# Minibinder design against a DUF1364 domain-containing protein

A phenylalanine projected from a helix of the target, a DUF1364 domain-containing protein, and the starting 87-residue minibinder gathered side chains from its second and third helices around the ring. Every structure and every change in binding described here came from computational prediction, not laboratory measurement.

Target sequence: MIKSKKIRESARGEDCTLRVSANCQDGETVVFCHLNTWFRGVGLKSPDLFGVYACYECHLLLDKSQVEFQDQLRALTETQMKLYDKGLLVVK

Starting binder: GIREKFKKIFKKFIKKDPKTKEEIADIQEDMVDAATDVVKEMKDDDDDDDDDDDIKKQVMAMAAAVNLVLIAKANGNGSDPTVEIVD

In silico complex, binder last:
């Protein structure tokens, strides 16, 4: 579940960071997707720290567990940079 | 154990002191490769249970945390910055 409305809305028009589908498309279908990673229980971090901008086709592959670990992590680093640049991640 | 191996690797990356976005990207690329190698080593140790998924999740979370620290350092907030989501 995406917790921040601002983050969810920020994905529209963005580049897909996964780029794993042959039909990968930037733009209108891009959404913010949480990776299937640890964010519950002992980890007190927001799940929104662990998401990627992904187009519809790449999002389907992610949901089917067909995206490699390396692609997921690379996309995560790219997305975190974009969120920081937008002011949606803030450093204290 | 495997947890100690990936903690040792990530301590190396958290000590980096990037100054520009280009330096961050170079470190991120190296970190992604190192984290991928840790995940590959899981094949050599153990059986076919959900332990592999749990370890992959932990490595991903640790790499993400280190990445956030690197981003914060490049923006001049010292060695131990705190990162928050803007709501």
């Amino acid at each position: 579940m995406i917790k921040s409305k601002k983050i969810r809305e920020s994905a529209r028009g963005e580049d897909c960071t996964l780029r794993v589908s042959a039909n990968c498309q930037d733009g209108e279908t891009v959404v913010f997707c949480h990776l299937n990673t640890w964010f519950r229980g002992v980890g007190l971090k927001s799940p929104d720290l662990f998401g990627v901008y992904a187009c519809y086709e790449c999002h389907l592959l992610l949901d089917k567990s067909q995206v490699e670990f390396q692609d997921q992590l690379r996309a995560l680093t790219e997305t975190q940079m974009k969120l920081y640049d937008k002011g949606l991640l803030v450093v204290k | 154990g495997i947890r100690e191996k990936f903690k040792k690797i990530f301590k190396k990356f958290i000590k980096k002191d990037p100054k520009t976005k280009e330096e961050i990207a170079d470190i991120q690329e190296d970190m992604v490769d190192a984290a991928t190698d840790v995940v590959k080593e899981m094949k050599d140790d153990d059986d076919d249970d959900d332990d592999d998924d749990d370890i992959k999740k932990q490595v991903m979370a640790m790499a993400a945390a280190v990445n956030l620290v690197l981003i914060a350092k490049a923006n001049g907030n010292g060695s131990d910055p705190t990162v928050e989501i803007v709501d």

From that ring, the target's Phe69, the binder's helices ran along the target's Leu73, Thr77, Gln80, Met81 and Tyr84, while a short binder strand paired with the target's C-terminal strand. Each trial made replacements in the parent, meaning the best binder up to that point.

## The second helix and the rim

In trial 1, Asp33→Glu, Thr36→Pro and Thr82→Ile gave a binder predicted to be poorer than the parent. Asp33 had hydrogen-bonded to the target's Gln70, which the longer glutamate only grazed. Pro36 still rested on Gln70, but proline lacks a backbone amide hydrogen and may have strained the helix. Ile82 preserved the backbone pairing with the target's Lys92, so the helix replacements seemed the likelier causes. None was kept.

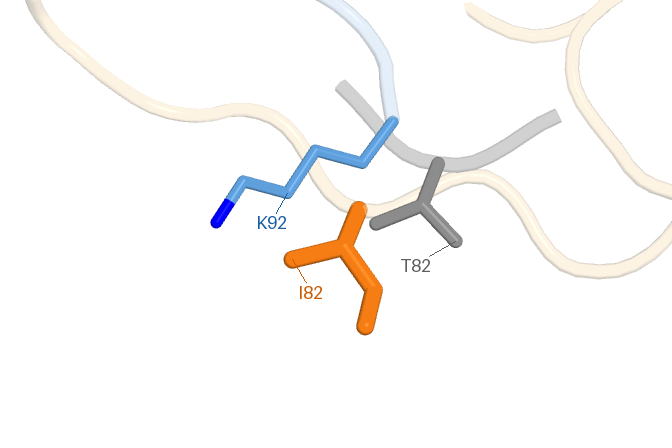
Thr82→Ile beside the target's Lys92, with the old side chain in gray, the new one in orange and the target in blue. Each close-up shows one of several predicted models, with close polar atoms joined by dashes; the text follows the consensus of the predictions, so the two can differ.

In trial 2, predicted binding for Lys21→Arg with Asp87→Gln was better than the parent's. Like the lysine, Arg21 lay against the target's Met81 and formed a salt bridge with its Asp85, possibly with better geometry from the broad guanidinium group. Gln87 gave up a backbone hydrogen bond to the target's Lys6 and only brushed that region, although the binder's Val86 now met Lys6. The contacts did not clearly explain the gain. Both replacements were carried forward.

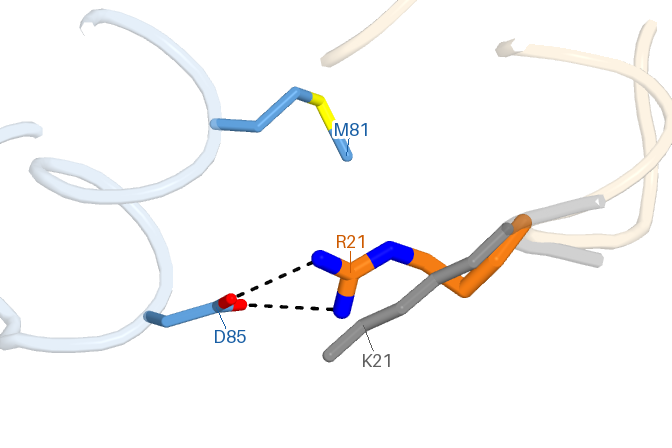
Lys21→Arg with the target's Met81 and Asp85.

Trial 3 brought Asp33→Ala and Lys56→Asp, which left modelled binding about where it was. Ala33 lost the hydrogen bond to the target's Gln70, while Asp56 sat more fully against the target's Phe69 than lysine had. Either the effects offset each other or neither mattered much. The parent was retained.

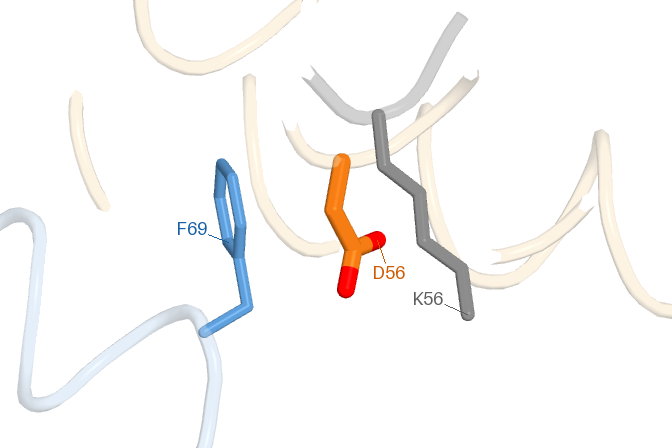
Lys56→Asp next to the target's Phe69.

## The third helix and its surroundings

Versus the parent, trial 4's Ala64→Leu, Asn67→Lys and Leu68→Gly variant was predicted to bind far worse. It could not be placed reliably on the target, so only the old contacts offered clues. Ala64 had faced the target's Phe50 and Leu76, Asn67 had hydrogen-bonded to its Gln80, and Leu68 had nestled among its Leu44, Leu49 and Leu89. Crowding, an altered polar contact and lost hydrophobic packing could all have contributed. The variant was dropped.

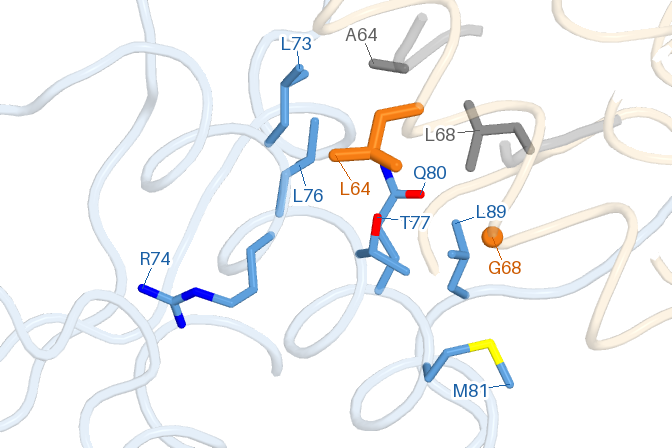
Ala64→Leu and Leu68→Gly, with target residues including Leu76, Thr77, Gln80 and Leu89.

Against the target, the Asn67→Glu and Ile85→Thr variant of trial 5 performed far worse than the parent in the prediction. No dependable complex emerged. Glutamate could not donate a side-chain hydrogen bond to the target's Gln80 as asparagine could, and threonine offered less nonpolar surface where Ile85 had met the target's Ile7, Asp48 and Leu49. Either might have been responsible, and neither was kept.

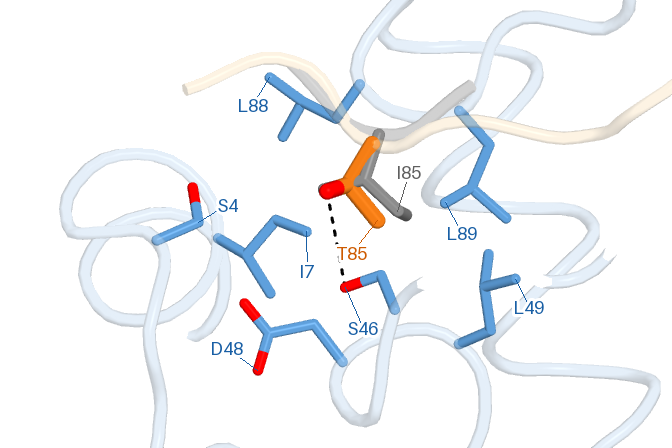
Ile85→Thr among target residues including Ile7, Asp48, Leu49 and Leu89.

For Met60→Leu, Met62→Ile and Ala64→Gly in trial 6, the computed verdict was a gain in affinity. Leu60 held methionine's contacts with the target's Thr37, Phe69, Gln72 and Leu73, though not Leu35, and Ile62 drew back from the target's Val42. Gly64 traded contact with the target's Phe50 and Leu76 for a backbone hydrogen bond to its Gln80. The binder's Lys57 and Ala61 also made new interactions with the target's Trp38. Removing a methyl group may have let the helix settle closer, but no replacement was tested alone. All three entered the parent.

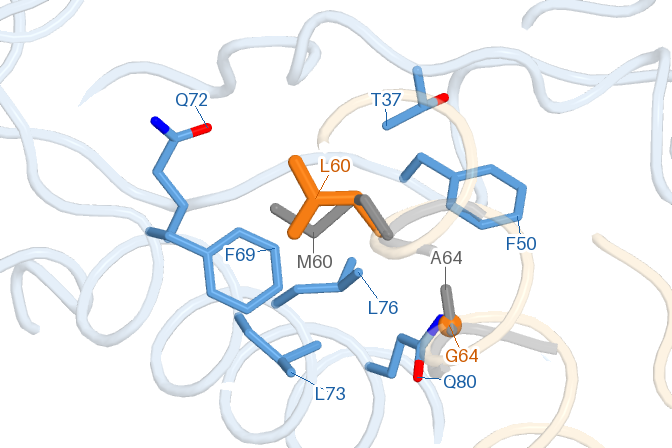
Met60→Leu and Ala64→Gly, with target residues including Phe50, Phe69, Leu73 and Gln80.

In trial 7, Ala74→Tyr and Pro81→Ala made a binder expected to be better than the parent. Ala74 had made no consistent contact, whereas Tyr74 reached the target's Tyr84. Position 81 only skimmed the target's Val91 and Lys92 before and after, although the binder's Ala72 regained a contact with Val91. The aromatic pairing was a plausible source of the gain, but a more flexible loop could also have helped. Both were carried forward.

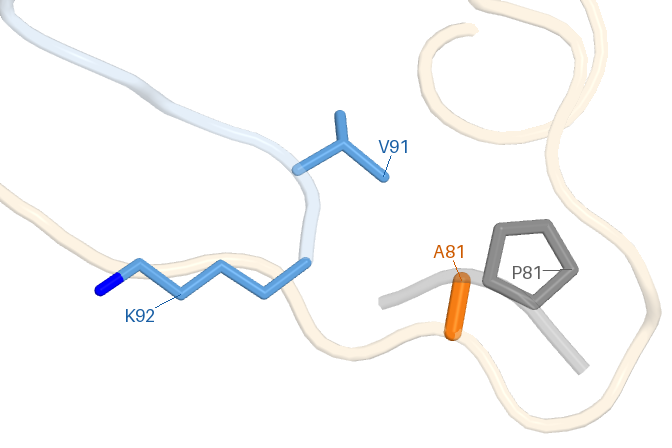
Pro81→Ala near the target's Val91 and Lys92.

## Around the target's Phe69 and Leu49

Trial 8 combined Gln28→Met, Ala35→Ser and Val59→Ala, which sharply worsened predicted binding. Position 28 shifted from the target's Met81 to its Thr77. Ser35 left the target's Phe69 and scarcely reached its Leu73, while Ala59 still touched the ring with a smaller side chain. The binder's Ala63 also lost Leu73. Thinner nonpolar cover over this patch was a reasonable explanation, and the parent stood.

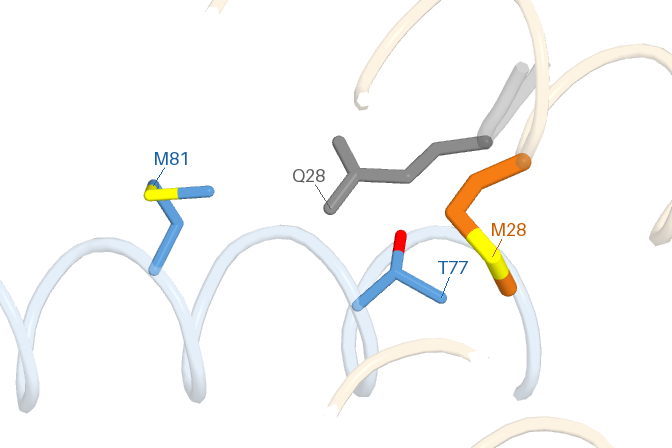
Gln28→Met with the target's Thr77 and Met81.

In trial 9 came Asp33→Ser and Leu68→Pro, which weakened modelled binding. Ser33 lost the hydrogen bond to the target's Gln70. Pro68 kept contact with the target's Leu49 and Gln80 but no longer reached its Leu44. Because trial 3 had shed the same hydrogen bond without net cost, suspicion fell mainly on the proline, a short side chain that also disturbs helices. Neither replacement was adopted.

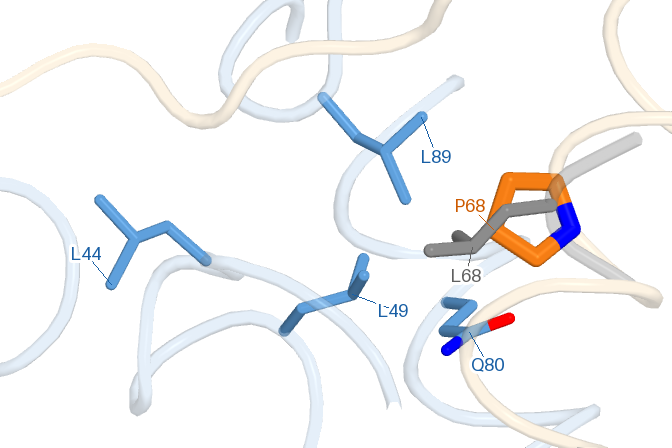
Leu68→Pro with the target's Leu44, Leu49, Gln80 and Leu89.

Compared with the parent, Ala35→Arg with Ala81→Glu in trial 10 was computed to bind much more weakly. The binder's placement became uncertain. Ala35 had sat directly against the target's Phe69, where a long, charged arginine probably fitted badly. Ala81 had been only at the fringe of the target's Val91 and Lys92, though a cost from glutamate could not be excluded. The pair was discarded.

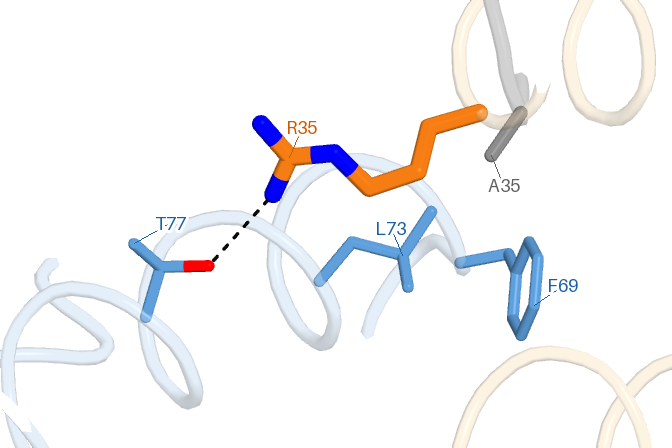
Ala35→Arg with the target's Phe69, Leu73 and Thr77.

The Val59→Thr, Leu60→Lys and Ala72→Asn variant of trial 11 was predicted to perform far worse than the parent. It yielded no trustworthy arrangement either. Val59 had touched the target's Phe69, Leu60 had lain among its Leu35, Thr37, Phe69 and Leu73, and Ala72 had met its Val91. Each replacement brought polarity to a largely nonpolar contact, and burying lysine's charge may have been especially costly. The parent was unchanged.

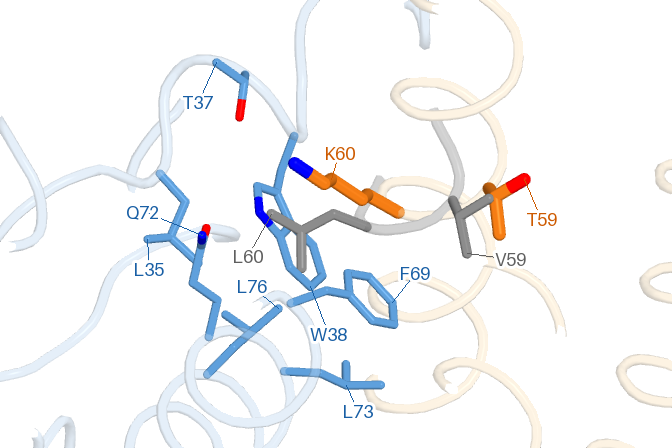
Leu60→Lys and Val59→Thr, with target residues including Leu35, Thr37, Phe69 and Leu73.

## The strand pairing and the target's loops

For Val59→Asp with Glu84→Gly in trial 12, the prediction read as a large loss of affinity. The new contacts could not be established. Aspartate put a charge where valine had met the target's Phe69. Glycine removed the salt bridge to the target's Lys92 and may have loosened the backbone pairing with its Val90. The two effects could not be separated, and both replacements were left behind.

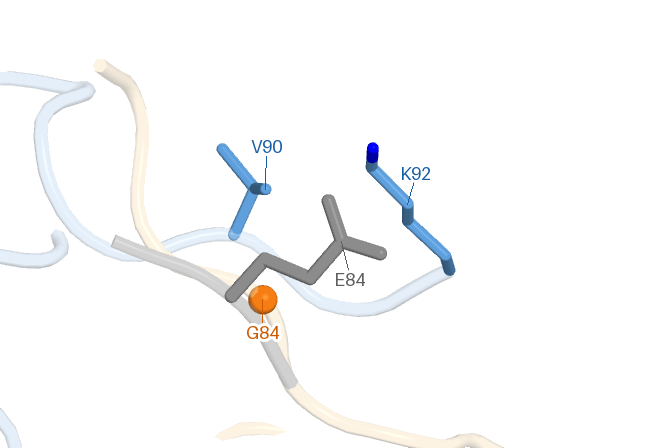
Glu84→Gly beside the target's Val90 and Lys92.

In trial 13, Val32→Ser and Ala61→Val produced a binder modelled as poorer than the parent. Ser32 stayed on the target's Leu73 but lost its Arg74. Ala61 had touched the target's Trp38 and made a backbone hydrogen bond to its Thr37; valine instead pressed against Thr37 and Leu44 without that bond. New contacts with the target's Phe39 suggested that the added bulk had shifted the helix against this part of the target. The parent was kept.

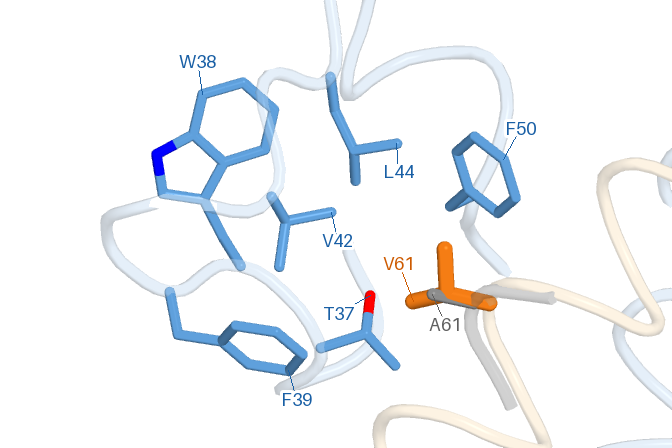
Ala61→Val, with target residues including Thr37, Trp38, Phe39 and Leu44.

In trial 14, expected binding for Thr36→Ser with Gly64→Leu was worse than the parent's. Ser36 maintained contact with the target's Gln70. Leu64 reached the target's Leu44, Leu49, Phe50 and Gln80, but the backbone hydrogen bond to Gln80 disappeared, and the binder's Ala35 came off the target's Phe69. Leucine may have propped the surfaces apart despite its own added contacts, a reading consistent with trials 4 and 6. Neither replacement was retained.

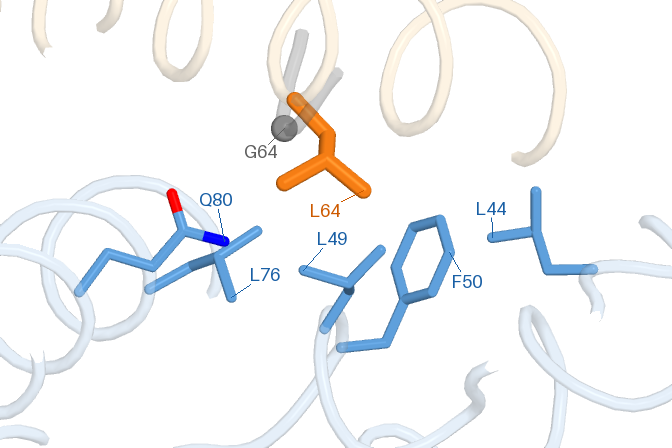
Gly64→Leu with the target's Leu44, Leu49, Phe50, Leu76 and Gln80.

## The binder's tail and second helix

Trial 15 introduced Ile85→Asn and Gln87→Ser, which greatly reduced predicted binding. Ile85 had been tucked among the target's Ile7, Ser46, Asp48, Leu49 and Leu89, while Gln87 had only brushed the target's N-terminal residues. Neither new residue held a lasting contact. Loss of the hydrophobic isoleucine was the likelier cause, in keeping with trial 5. The variant was set aside.

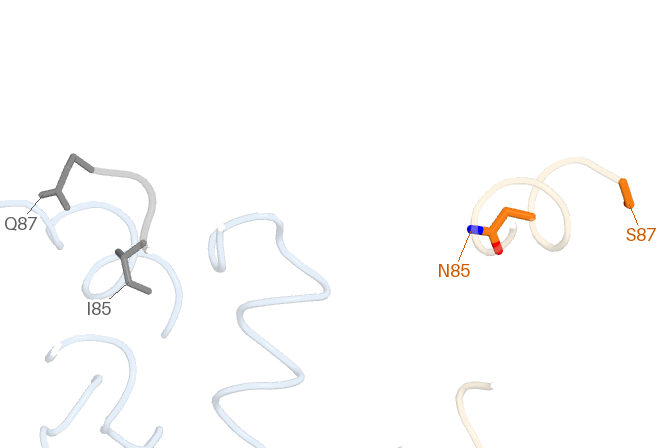
Ile85→Asn and Gln87→Ser, with the old binder overlaid on the new pose and no target residue near enough to draw.

Relative to the parent, Arg21→Leu with Thr36→Phe in trial 16 was expected to bind far worse. Leu21 still lay against the target's Met81 but could not form the salt bridge to its Asp85. Position 36 moved from the target's Gln70 to its Phe69, while the binder's Ala35 lost that ring and its Asp33 lost the hydrogen bond to Gln70. Both the missing charge and displacement by the bulky phenylalanine were plausible causes. Neither replacement was kept.

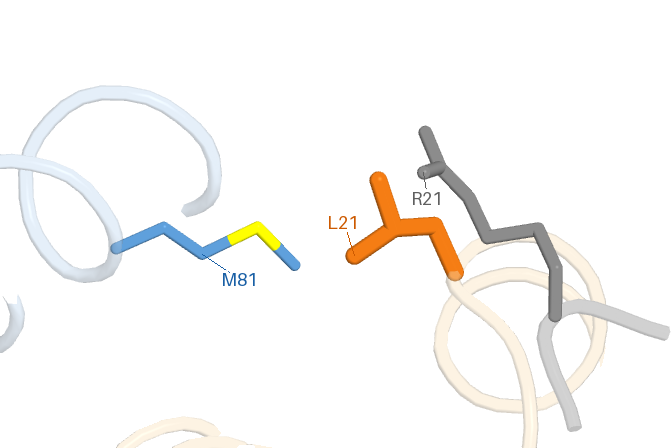
Arg21→Leu beside the target's Met81, with the old binder overlaid on the new pose.

## The whole interface

The best design came from trial 7 and was predicted to bind far better than the starting binder. It carried Lys21→Arg, Met60→Leu, Met62→Ile, Ala64→Gly, Ala74→Tyr, Pro81→Ala and Asp87→Gln.

Final binder: GIREKFKKIFKKFIKKDPKTREEIADIQEDMVDAATDVVKEMKDDDDDDDDDDDIKKQVLAIAGAVNLVLIAKYNGNGSDATVEIVQ

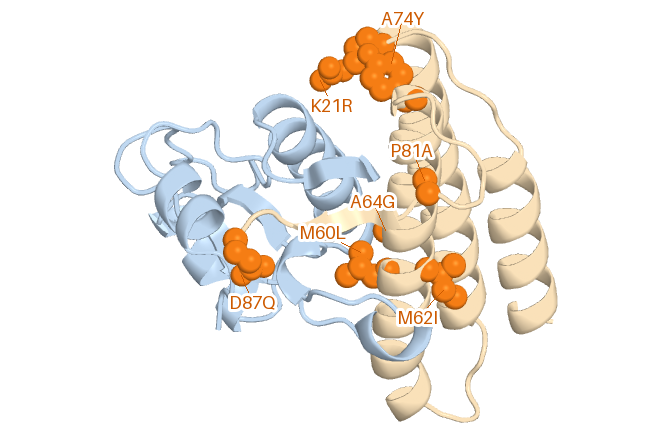
The final complex, with the target in pale blue, the binder in pale orange and side chains that differ from the start as orange spheres.

Because replacements always came in groups, the preferences of single positions remained inferences. The predictions favored compact nonpolar cover for the target's Phe69 and Leu73, supplied by the binder's Val32, Ala35, Val59 and Leu60. They also favored larger aliphatic side chains at binder positions 68 and 85, around the target's Leu49, and very small ones at 61 and 64, where the binder's backbone hydrogen-bonded to the target's Thr37 and Gln80.

Around that core, the favored binder had a positive charge at 21 for the target's Asp85, a neutral amide at 67 for its Gln80, and an aromatic ring at 74 for its Tyr84. Binder residues 82 to 86 paired with the target's backbone, with Glu84 adding a salt bridge to the target's Lys92. The predictions argued against polar or charged side chains at binder positions 32, 35, 59, 60 and 85, extra bulk at 36, 61 and 64, and proline within the contacting helices.